# Nanobody mutations against an acyl-CoA thioesterase

The target is an acyl-CoA thioesterase from Burkholderiales.

Target sequence: MFVKDKIIRFQHCDPAGIVFYPHYFVLMHELVEDWFTEGIGQSYAQFVKQHGMGLPMVKVECEFLTPNSIGDVISLGLSVKRIGGSSIVLHVRGTARGRESLRSTLTVVHASLRDLRPVRVPDELRSAMARFMES

Starting nanobody binder, numbered sequentially: QVQLQESGGGLVQAGGSLRLSCAASGTISRIDLMGWYRQAPGKEREFVATILSSGYTNYADSVKGRFTISRDNAKNTVYLQMNSLKPEDTAVYYCAVIDDDDDAYAYWGQGTQVTVSS

The two are predicted to dock like this:
């Protein structure tokens, strides 16, 4: 499982000091990019800029369980559920203070950014993603 | 529907060797990825080794040079030769496969216990 800690800041919160839910999606997208760069070991920026490739999101399911407040440290864990020819299904769990904040399933597609056509995940990348397979 | 049968686990002294095997059966067209993962008591499951149908292999740093993964595509069987075993290799070892179809579900075996005594 790939894990990143994030600090909930003022910008993430509504006037009650509770995370406004769209910011969780931004945090999860950052997690996917960090996973690609730090976990997979391939620069996401170069993947986009030099190769014209990306991981466009095609489906998101998310359960918001325990609210998070300003100052919380949320631990976001990412694992790989499925690796298709070009599609990848990811699970994300967020925890703070020993409690589950969210559960999410993200479907991304390995695709050319020029025409958004799916492109088969090459062997090296597929093998690297398999390091994060969940049981 | 893919079914996995693991074998070859057991008790061995440090420095010893074991060979794990895992046969995939059922309704399958082709298996692209086969691999081994392990889970020690109180720890999360960790990656050990994978092999693709192309022969491309990948190993965890902790097992490089000691473990060798191989496959027999005609038998849909993956093997893990484990040499120079250490007590920290003690775990339940799981076989995993990913079918080369659009569904791309990962199938998991039941696990086989490997215990390395000092």
């Amino acid at each position: 499982m790939f894990v990143k800690d994030k600090i909930i800041r003022f910008q993430h919160c509504d006037p009650a000091g509770i995370v406004f839910y769209p910011h969780y999606f931004v945090l999860m997208h950052e997690l996917v990019e960090d996973w690609f760069t730090e976990g997979i070991g391939q620069s996401y920026a170069q993947f986009v800029k030099q190769h014209g490739m990306g991981l466009p999101m095609v489906k998101v399911e998310c359960e918001f369980l325990t609210p998070n407040s300003i100052g919380d440290v949320i631990s976001l864990g990412l694992s790989v559920k499925r690796i298709g020819g070009s599609s990848i299904v990811l699970h994300v769990r967020g925890t703070a203070r020993g409690r589950e904040s969210l559960r999410s399933t993200l479907t991304v597609v390995h695709a050319s950014l020029r025409d958004l056509r799916p492109v088969r995940v090459p062997d090296e990348l597929r093998s690297a993603m398999a390091r994060f397979m969940e049981s | 529907q893919v079914q996995l049968q693991e074998s070859g686990g057991g008790l061995v002294q440090a420095g010893g060797s074991l060979r794990l095997s895992c046969a995939a059966s059922g309704t399958i067209s082709r298996i692209d990825l086969m691999g081994w993962y392990r889970q020690a008591p109180g720890k999360e499951r960790e990656f050990v080794a994978t092999i693709l149908s192309s022969g491309y292999t990948n190993y965890a740093d902790s097992v490089k040079g000691r473990f060798t993964i191989s496959r027999d595509n005609a038998k849909n069987t993956v093997y893990l030769q484990m040499n120079s075993l250490k007590p920290e290799d003690t775990a339940v070892y799981y076989c995993a496969v990913i079918d080369d179809d659009d569904d791309a579900y990962a199938y998991w075996g039941q696990g086989t216990q490997v215990t390395v005594s000092s």

All structures and binding effects here are predicted by computation, and none has been measured.

## The CDR3 loop

The binder's D102, in CDR3, makes no lasting contact with the target. How would you describe the impact of D102P on binding?

Prediction: Negative, most likely. The mutant has no reliable docked position. Proline restricts the backbone and may distort the loop.

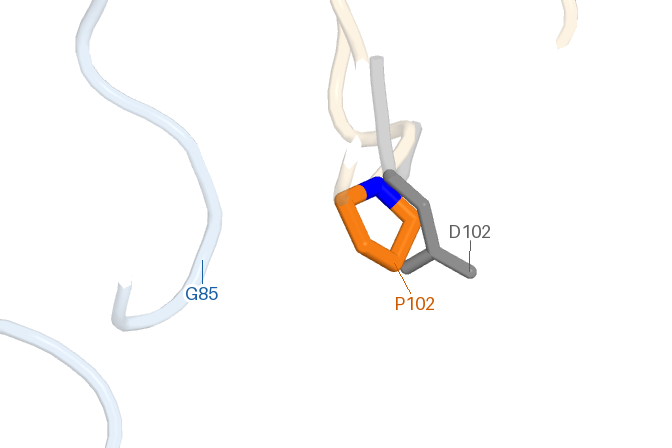
D102P near target G85, with the old side chain gray, the new one orange and target residues blue. These views use one predicted model apiece and draw its polar contacts as dashes; the text goes by what most predictions agree on, which may be fewer bonds.

The binder's A104, also in CDR3, only grazes target R82, I83 and G84. Is A104Y an improvement over the starting design?

Prediction: No, it's a step backward. The binding arrangement becomes uncertain, perhaps because a tyrosine ring is too bulky so near the target's backbone.

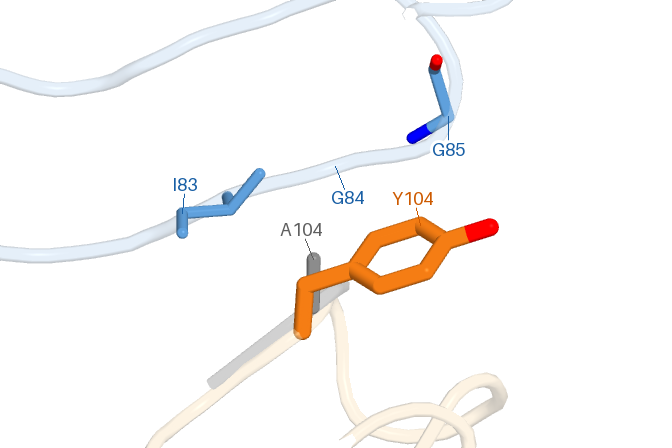
A104Y with target I83, G84 and G85.

## CDR1, CDR2 and the target's helix

In CDR2, the binder's Y56 rests against target E124 and S127. True or false: with Y56D, the binder no longer binds as well as the starting design.

Prediction: True, it binds far less well. No dependable complex emerges. Aspartate probably cannot replace the ring's broad packing surface, and it may also repel E124.

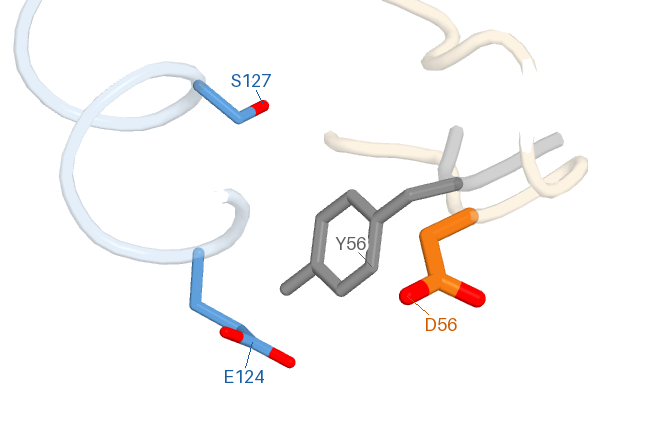
Y56D with target E124 and S127.

The binder's L33 in CDR1 packs against target A130, and its S54 in CDR2 hydrogen-bonds to target D123. Do L33P and S54G together make it stickier?

Prediction: No, much less sticky. The mutant cannot be placed with confidence. Proline may bend CDR1 and glycine removes a hydrogen-bonding hydroxyl, but their effects cannot be separated.

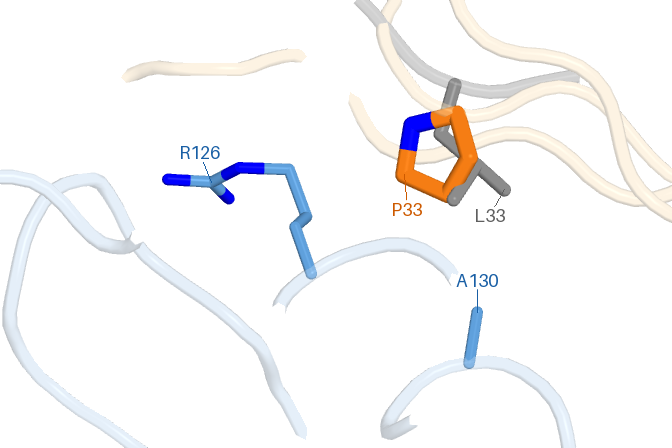
L33P with target R126 and A130.

The binder's N58, in CDR2, lightly touches target S127 and R131. Could N58V weaken the interaction?

Prediction: Yes, it likely weakens it greatly. The docking is unreliable. A branched, nonpolar side chain may be a poor neighbor for serine and arginine.

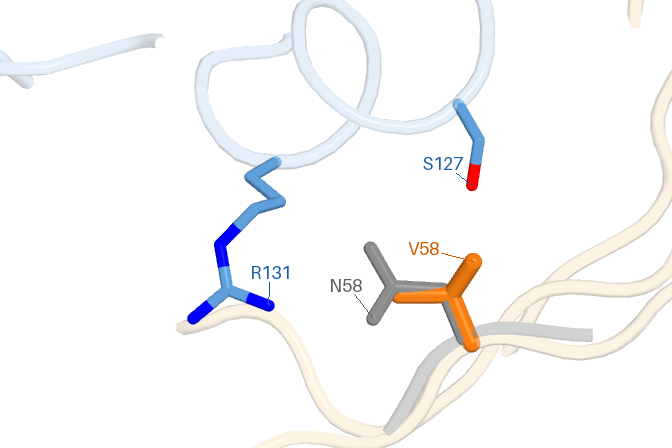
N58V, laid onto the earlier design's pose, with target S127 and R131.

The binder still has N58 at the edge of target S127 and R131. How would you describe the impact of N58D?

Prediction: Strongly positive, most likely. D58 packs against S127 and forms a salt bridge with R131, while the backbone of binder Y59 gains a hydrogen bond to R131. Aspartate keeps roughly the same shape and adds a complementary charge, which probably explains the gain. This mutant becomes the best design so far.

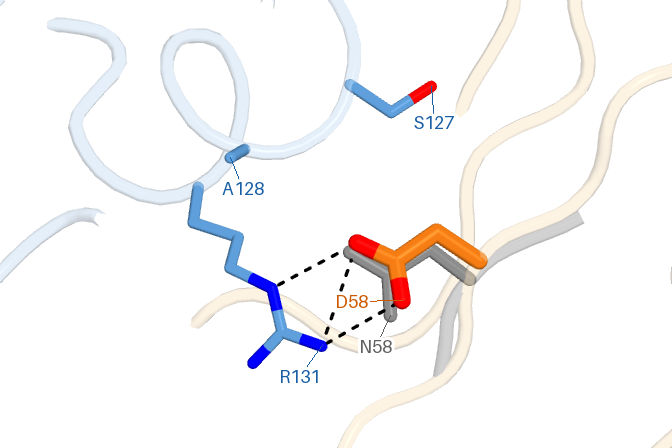
N58D with target S127, A128 and R131.

## CDR3 and the far end of CDR2

In this design, the binder's D102 just brushes target S87. Is D102H an improvement over the best design so far?

Prediction: No, it's on par. H102 holds no steady contact, which suggests that this side chain contributes little. The design keeps D102.

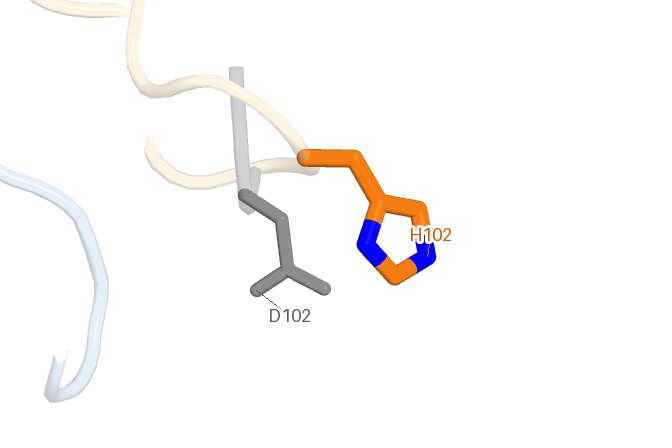
D102H, with no target residue close enough to draw.

The binder's Y59, in CDR2, hydrogen-bonds to target R131 through its backbone. True or false: with Y59F, the binder no longer binds as well as the best design so far.

Prediction: False; it binds about as well. F59 makes the same backbone bond, so the tyrosine hydroxyl appears dispensable. With nothing gained, Y59 stays.

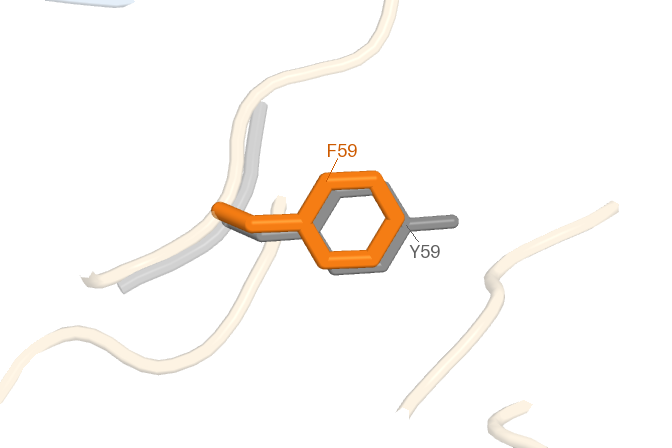
Y59F, with no target residue near enough to show.

Binder Y59 has that backbone bond to target R131, and binder D103 in CDR3 skims target R82. Do Y59D and D103W together make the binder stickier?

Prediction: No, far less sticky. D59 loses the bond and hardly reaches R131, while W103 packs against target S87 and T107. The ring at 59 may have helped position its backbone, or the bulky tryptophan may fit badly. Either mutation could be responsible.

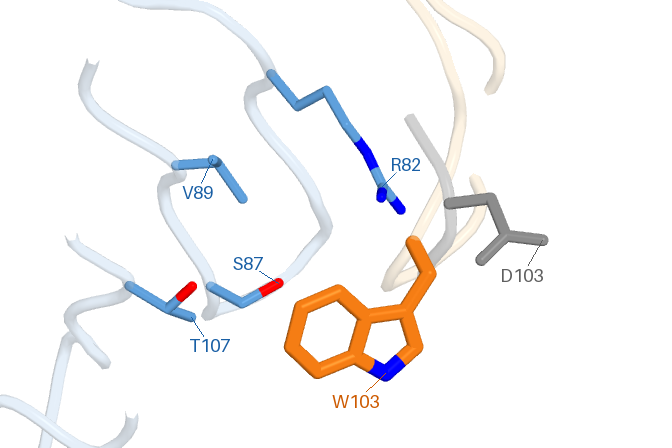
D103W with target R82, S87, V89 and T107.

Binder D58 packs against target S127 and pairs with R131, while binder D103 has only slight contact with target R82. Could D58N with D103S weaken the interaction?

Prediction: Yes, it likely weakens it severely. No convincing bound arrangement remains. Reversing the earlier N58D gain probably accounts for much of this, though the share due to D103S is unknown.

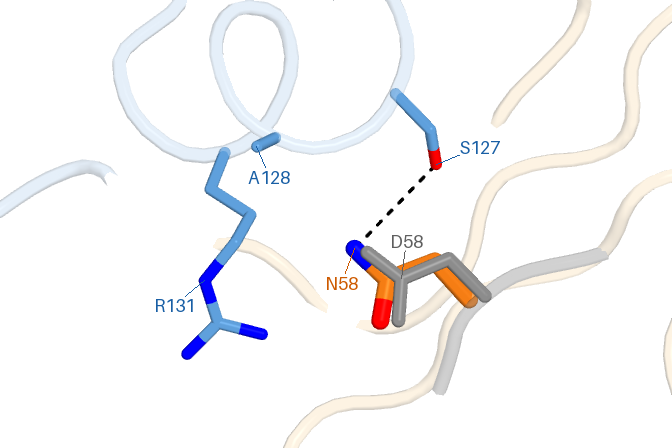
D58N with target S127, A128 and R131.

## Around target S127

The binder's Y56 now lies across target D123, E124 and S127. How would you describe the impact of Y56N?

Prediction: Very negative, most likely. N56 only grazes D123. Binder R45 and L52 lose packing against target S135 and R126, respectively, and binder E44 approaches the like-charged target E134. Binder D102 gains a backbone hydrogen bond to target S87 and binder W108 packs against target M133, apparently without compensating. Since both aspartate and neutral asparagine fare badly at 56, losing the ring seems to be the shared problem.

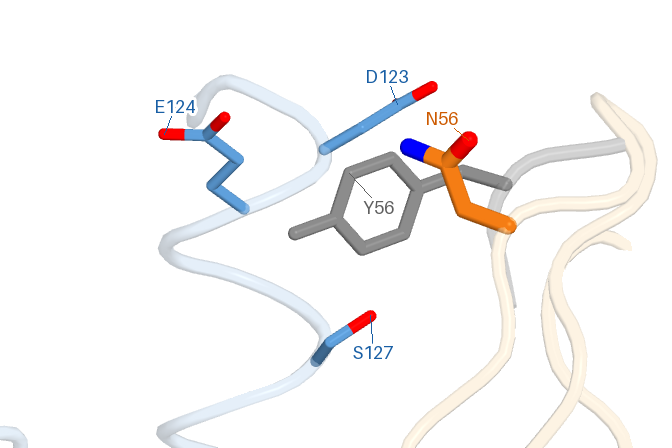
Y56N with target D123, E124 and S127.

Binder T50 in CDR2 makes glancing contact with target S127 and A130, and binder D99 in CDR3 has no regular target partner. Is T50N with D99L an improvement over the best design so far?

Prediction: Yes, an improvement. N50 packs against S127 and hydrogen-bonds to its side chain and backbone, while L99 still has no partner. Binder D58 trades packing for a hydrogen bond to S127, although the bridge from binder D32 to target R120 and the Y59 backbone bond are lost. The amide plausibly suits this polar spot, but neither mutation is tested alone. Both are carried forward.

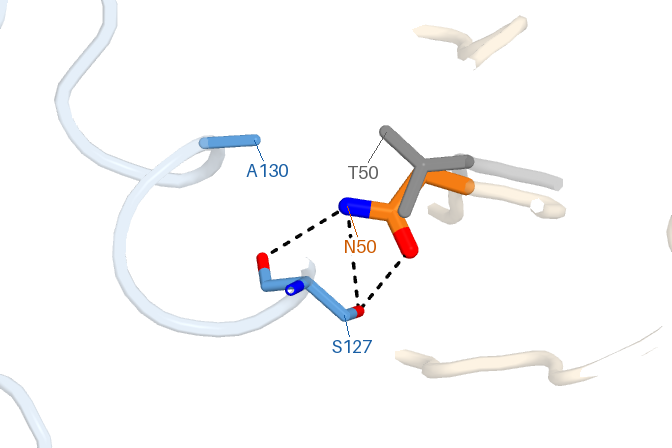
T50N with target S127 and A130.

## The target's strand and helix

The binder's Y105, in CDR3, leans on target K81 and R82. True or false: with Y105K, the binder no longer binds as well as the best design so far.

Prediction: False; it binds better now. K105 scarcely meets either residue, but binder D103 gains a salt bridge with R82. Removing the ring may let that pair form, though the contacts do not show why lysine suits a positive neighborhood. Y105K is kept.

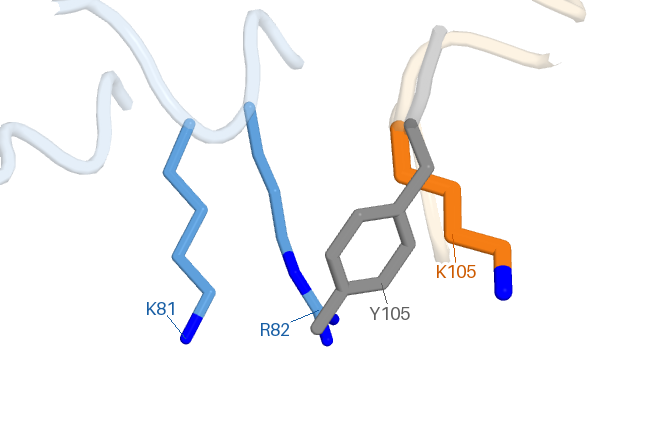
Y105K with target K81 and R82.

Binder A104 now packs against target I83, and their backbones share a hydrogen bond. Does A104G make the binder stickier?

Prediction: Yes, stickier. G104 keeps the backbone bond without the packing. Binder D32 regains its bridge to target R120 and binder Y59 its backbone bond to target R131, while binder L52 loses packing against target R126. Glycine may let CDR3 settle with less strain. The mutation joins the best design so far.

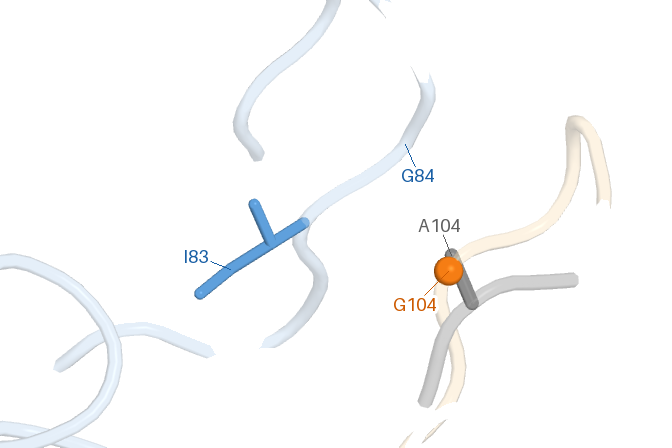
A104G with target I83 and G84.

In CDR2, the binder's L52 sits against target D123. Could L52Y weaken the interaction?

Prediction: Yes, it likely weakens it sharply. Y52 hydrogen-bonds to target R120 and D123 and packs against D123 and R126. However, binder Y56 loses its packing on D123, and the Y59 backbone bond disappears. The larger ring may push the rest of CDR2 out of place, so the design retains leucine.

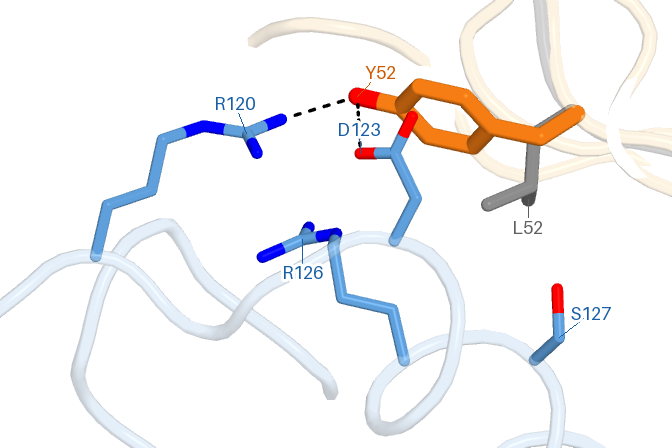
L52Y with target R120, D123, R126 and S127.

Binder G104 meets target I83 through a hydrogen bond between their backbones. How would you describe the impact of G104Q?

Prediction: Negative, most likely. Q104 keeps that bond, packs against target I83 and G84, and hydrogen-bonds to the G84 backbone. Binder D103 adds a backbone bond to target R82, but binder D32 loses its bridge to target R120. As with tyrosine, bulk here may disturb the overall fit, and glycine stays.

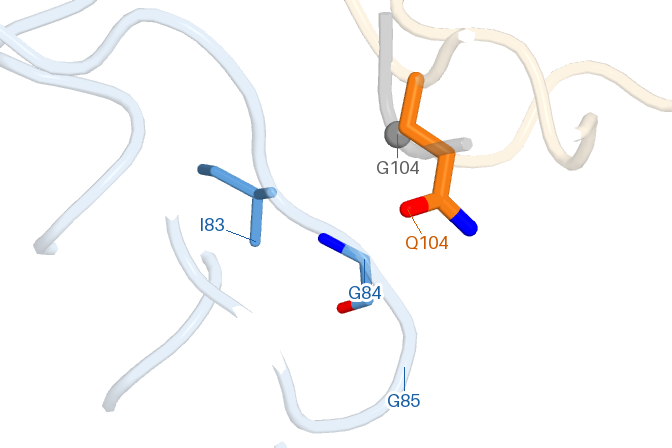
G104Q with target I83, G84 and G85.

In CDR3, binder D101 brushes target G84 and G85, and binder A106 grazes target M133. Is D101W with A106K an improvement over the best design so far?

Prediction: No, it's a large step backward. The binder shifts, with W101 packing against target I83, R126 and A130, and K106 hydrogen-bonding to the M133 backbone. Binder L52 gains packing on target S127, but CDR1 loses D32's bridges to target R120 and R126 and L33's contact with A130. Tryptophan may displace CDR1, although the two mutations' effects are not isolated.

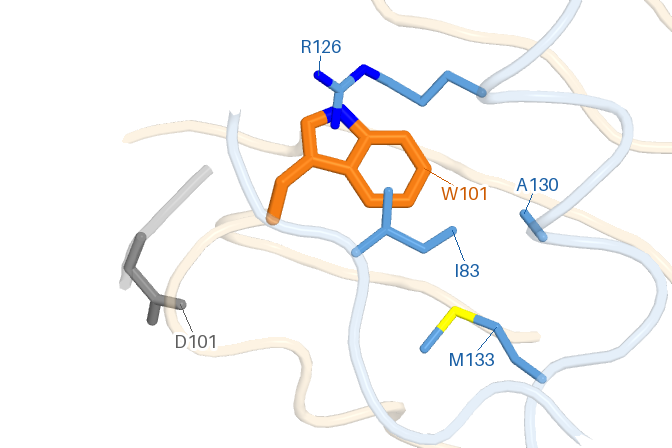
D101W, with the old binder laid onto the new pose, beside target I83, R126, A130 and M133.

## What the target wants

The best design overall carries T50N, N58D, D99L, A104G and Y105K. It has a confidently modelled interface and is predicted to bind far better than the start.

Final sequence: QVQLQESGGGLVQAGGSLRLSCAASGTISRIDLMGWYRQAPGKEREFVANILSSGYTDYADSVKGRFTISRDNAKNTVYLQMNSLKPEDTAVYYCAVILDDDDGKAYWGQGTQVTVSS

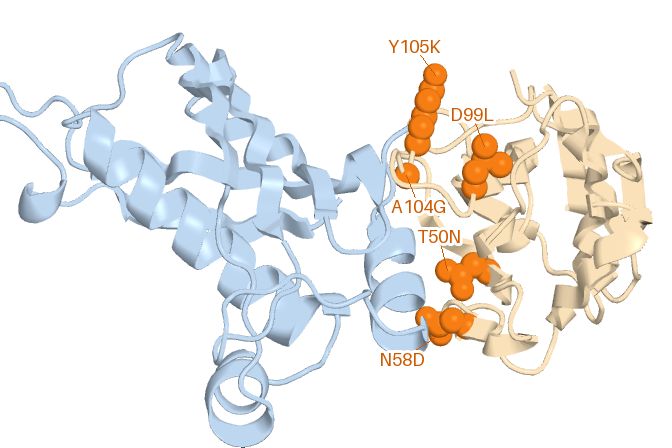
The final complex, with the target pale blue, the binder pale orange and the changed side chains as orange spheres.

The predictions favor acidic binder residues facing the target's arginines: D58 at R131, D32 at R120 and R126, and D103 at R82. Of these, only D58 is tested alone. Along the target's helix, they favor an aromatic ring at binder 56, leucine over tyrosine at 52, and tyrosine or phenylalanine at 59. The favored design also has hydrogen bonds from binder N50 to target S127 and from binder S54 to target D123.

Beside the target's strand, the predictions prefer glycine at binder 104, bonded to the I83 backbone, and lysine over tyrosine at 105. Binder L33, Y37, R45, F47, I98 and W108 complete the interface with contacts in the target's A130 to S135 stretch.

The predictions argue against proline at binder 102, valine at 58, short polar residues at 56, and added bulk at 52 or 104. New local contacts can come at the expense of existing ones, so judge each mutation across the whole interface.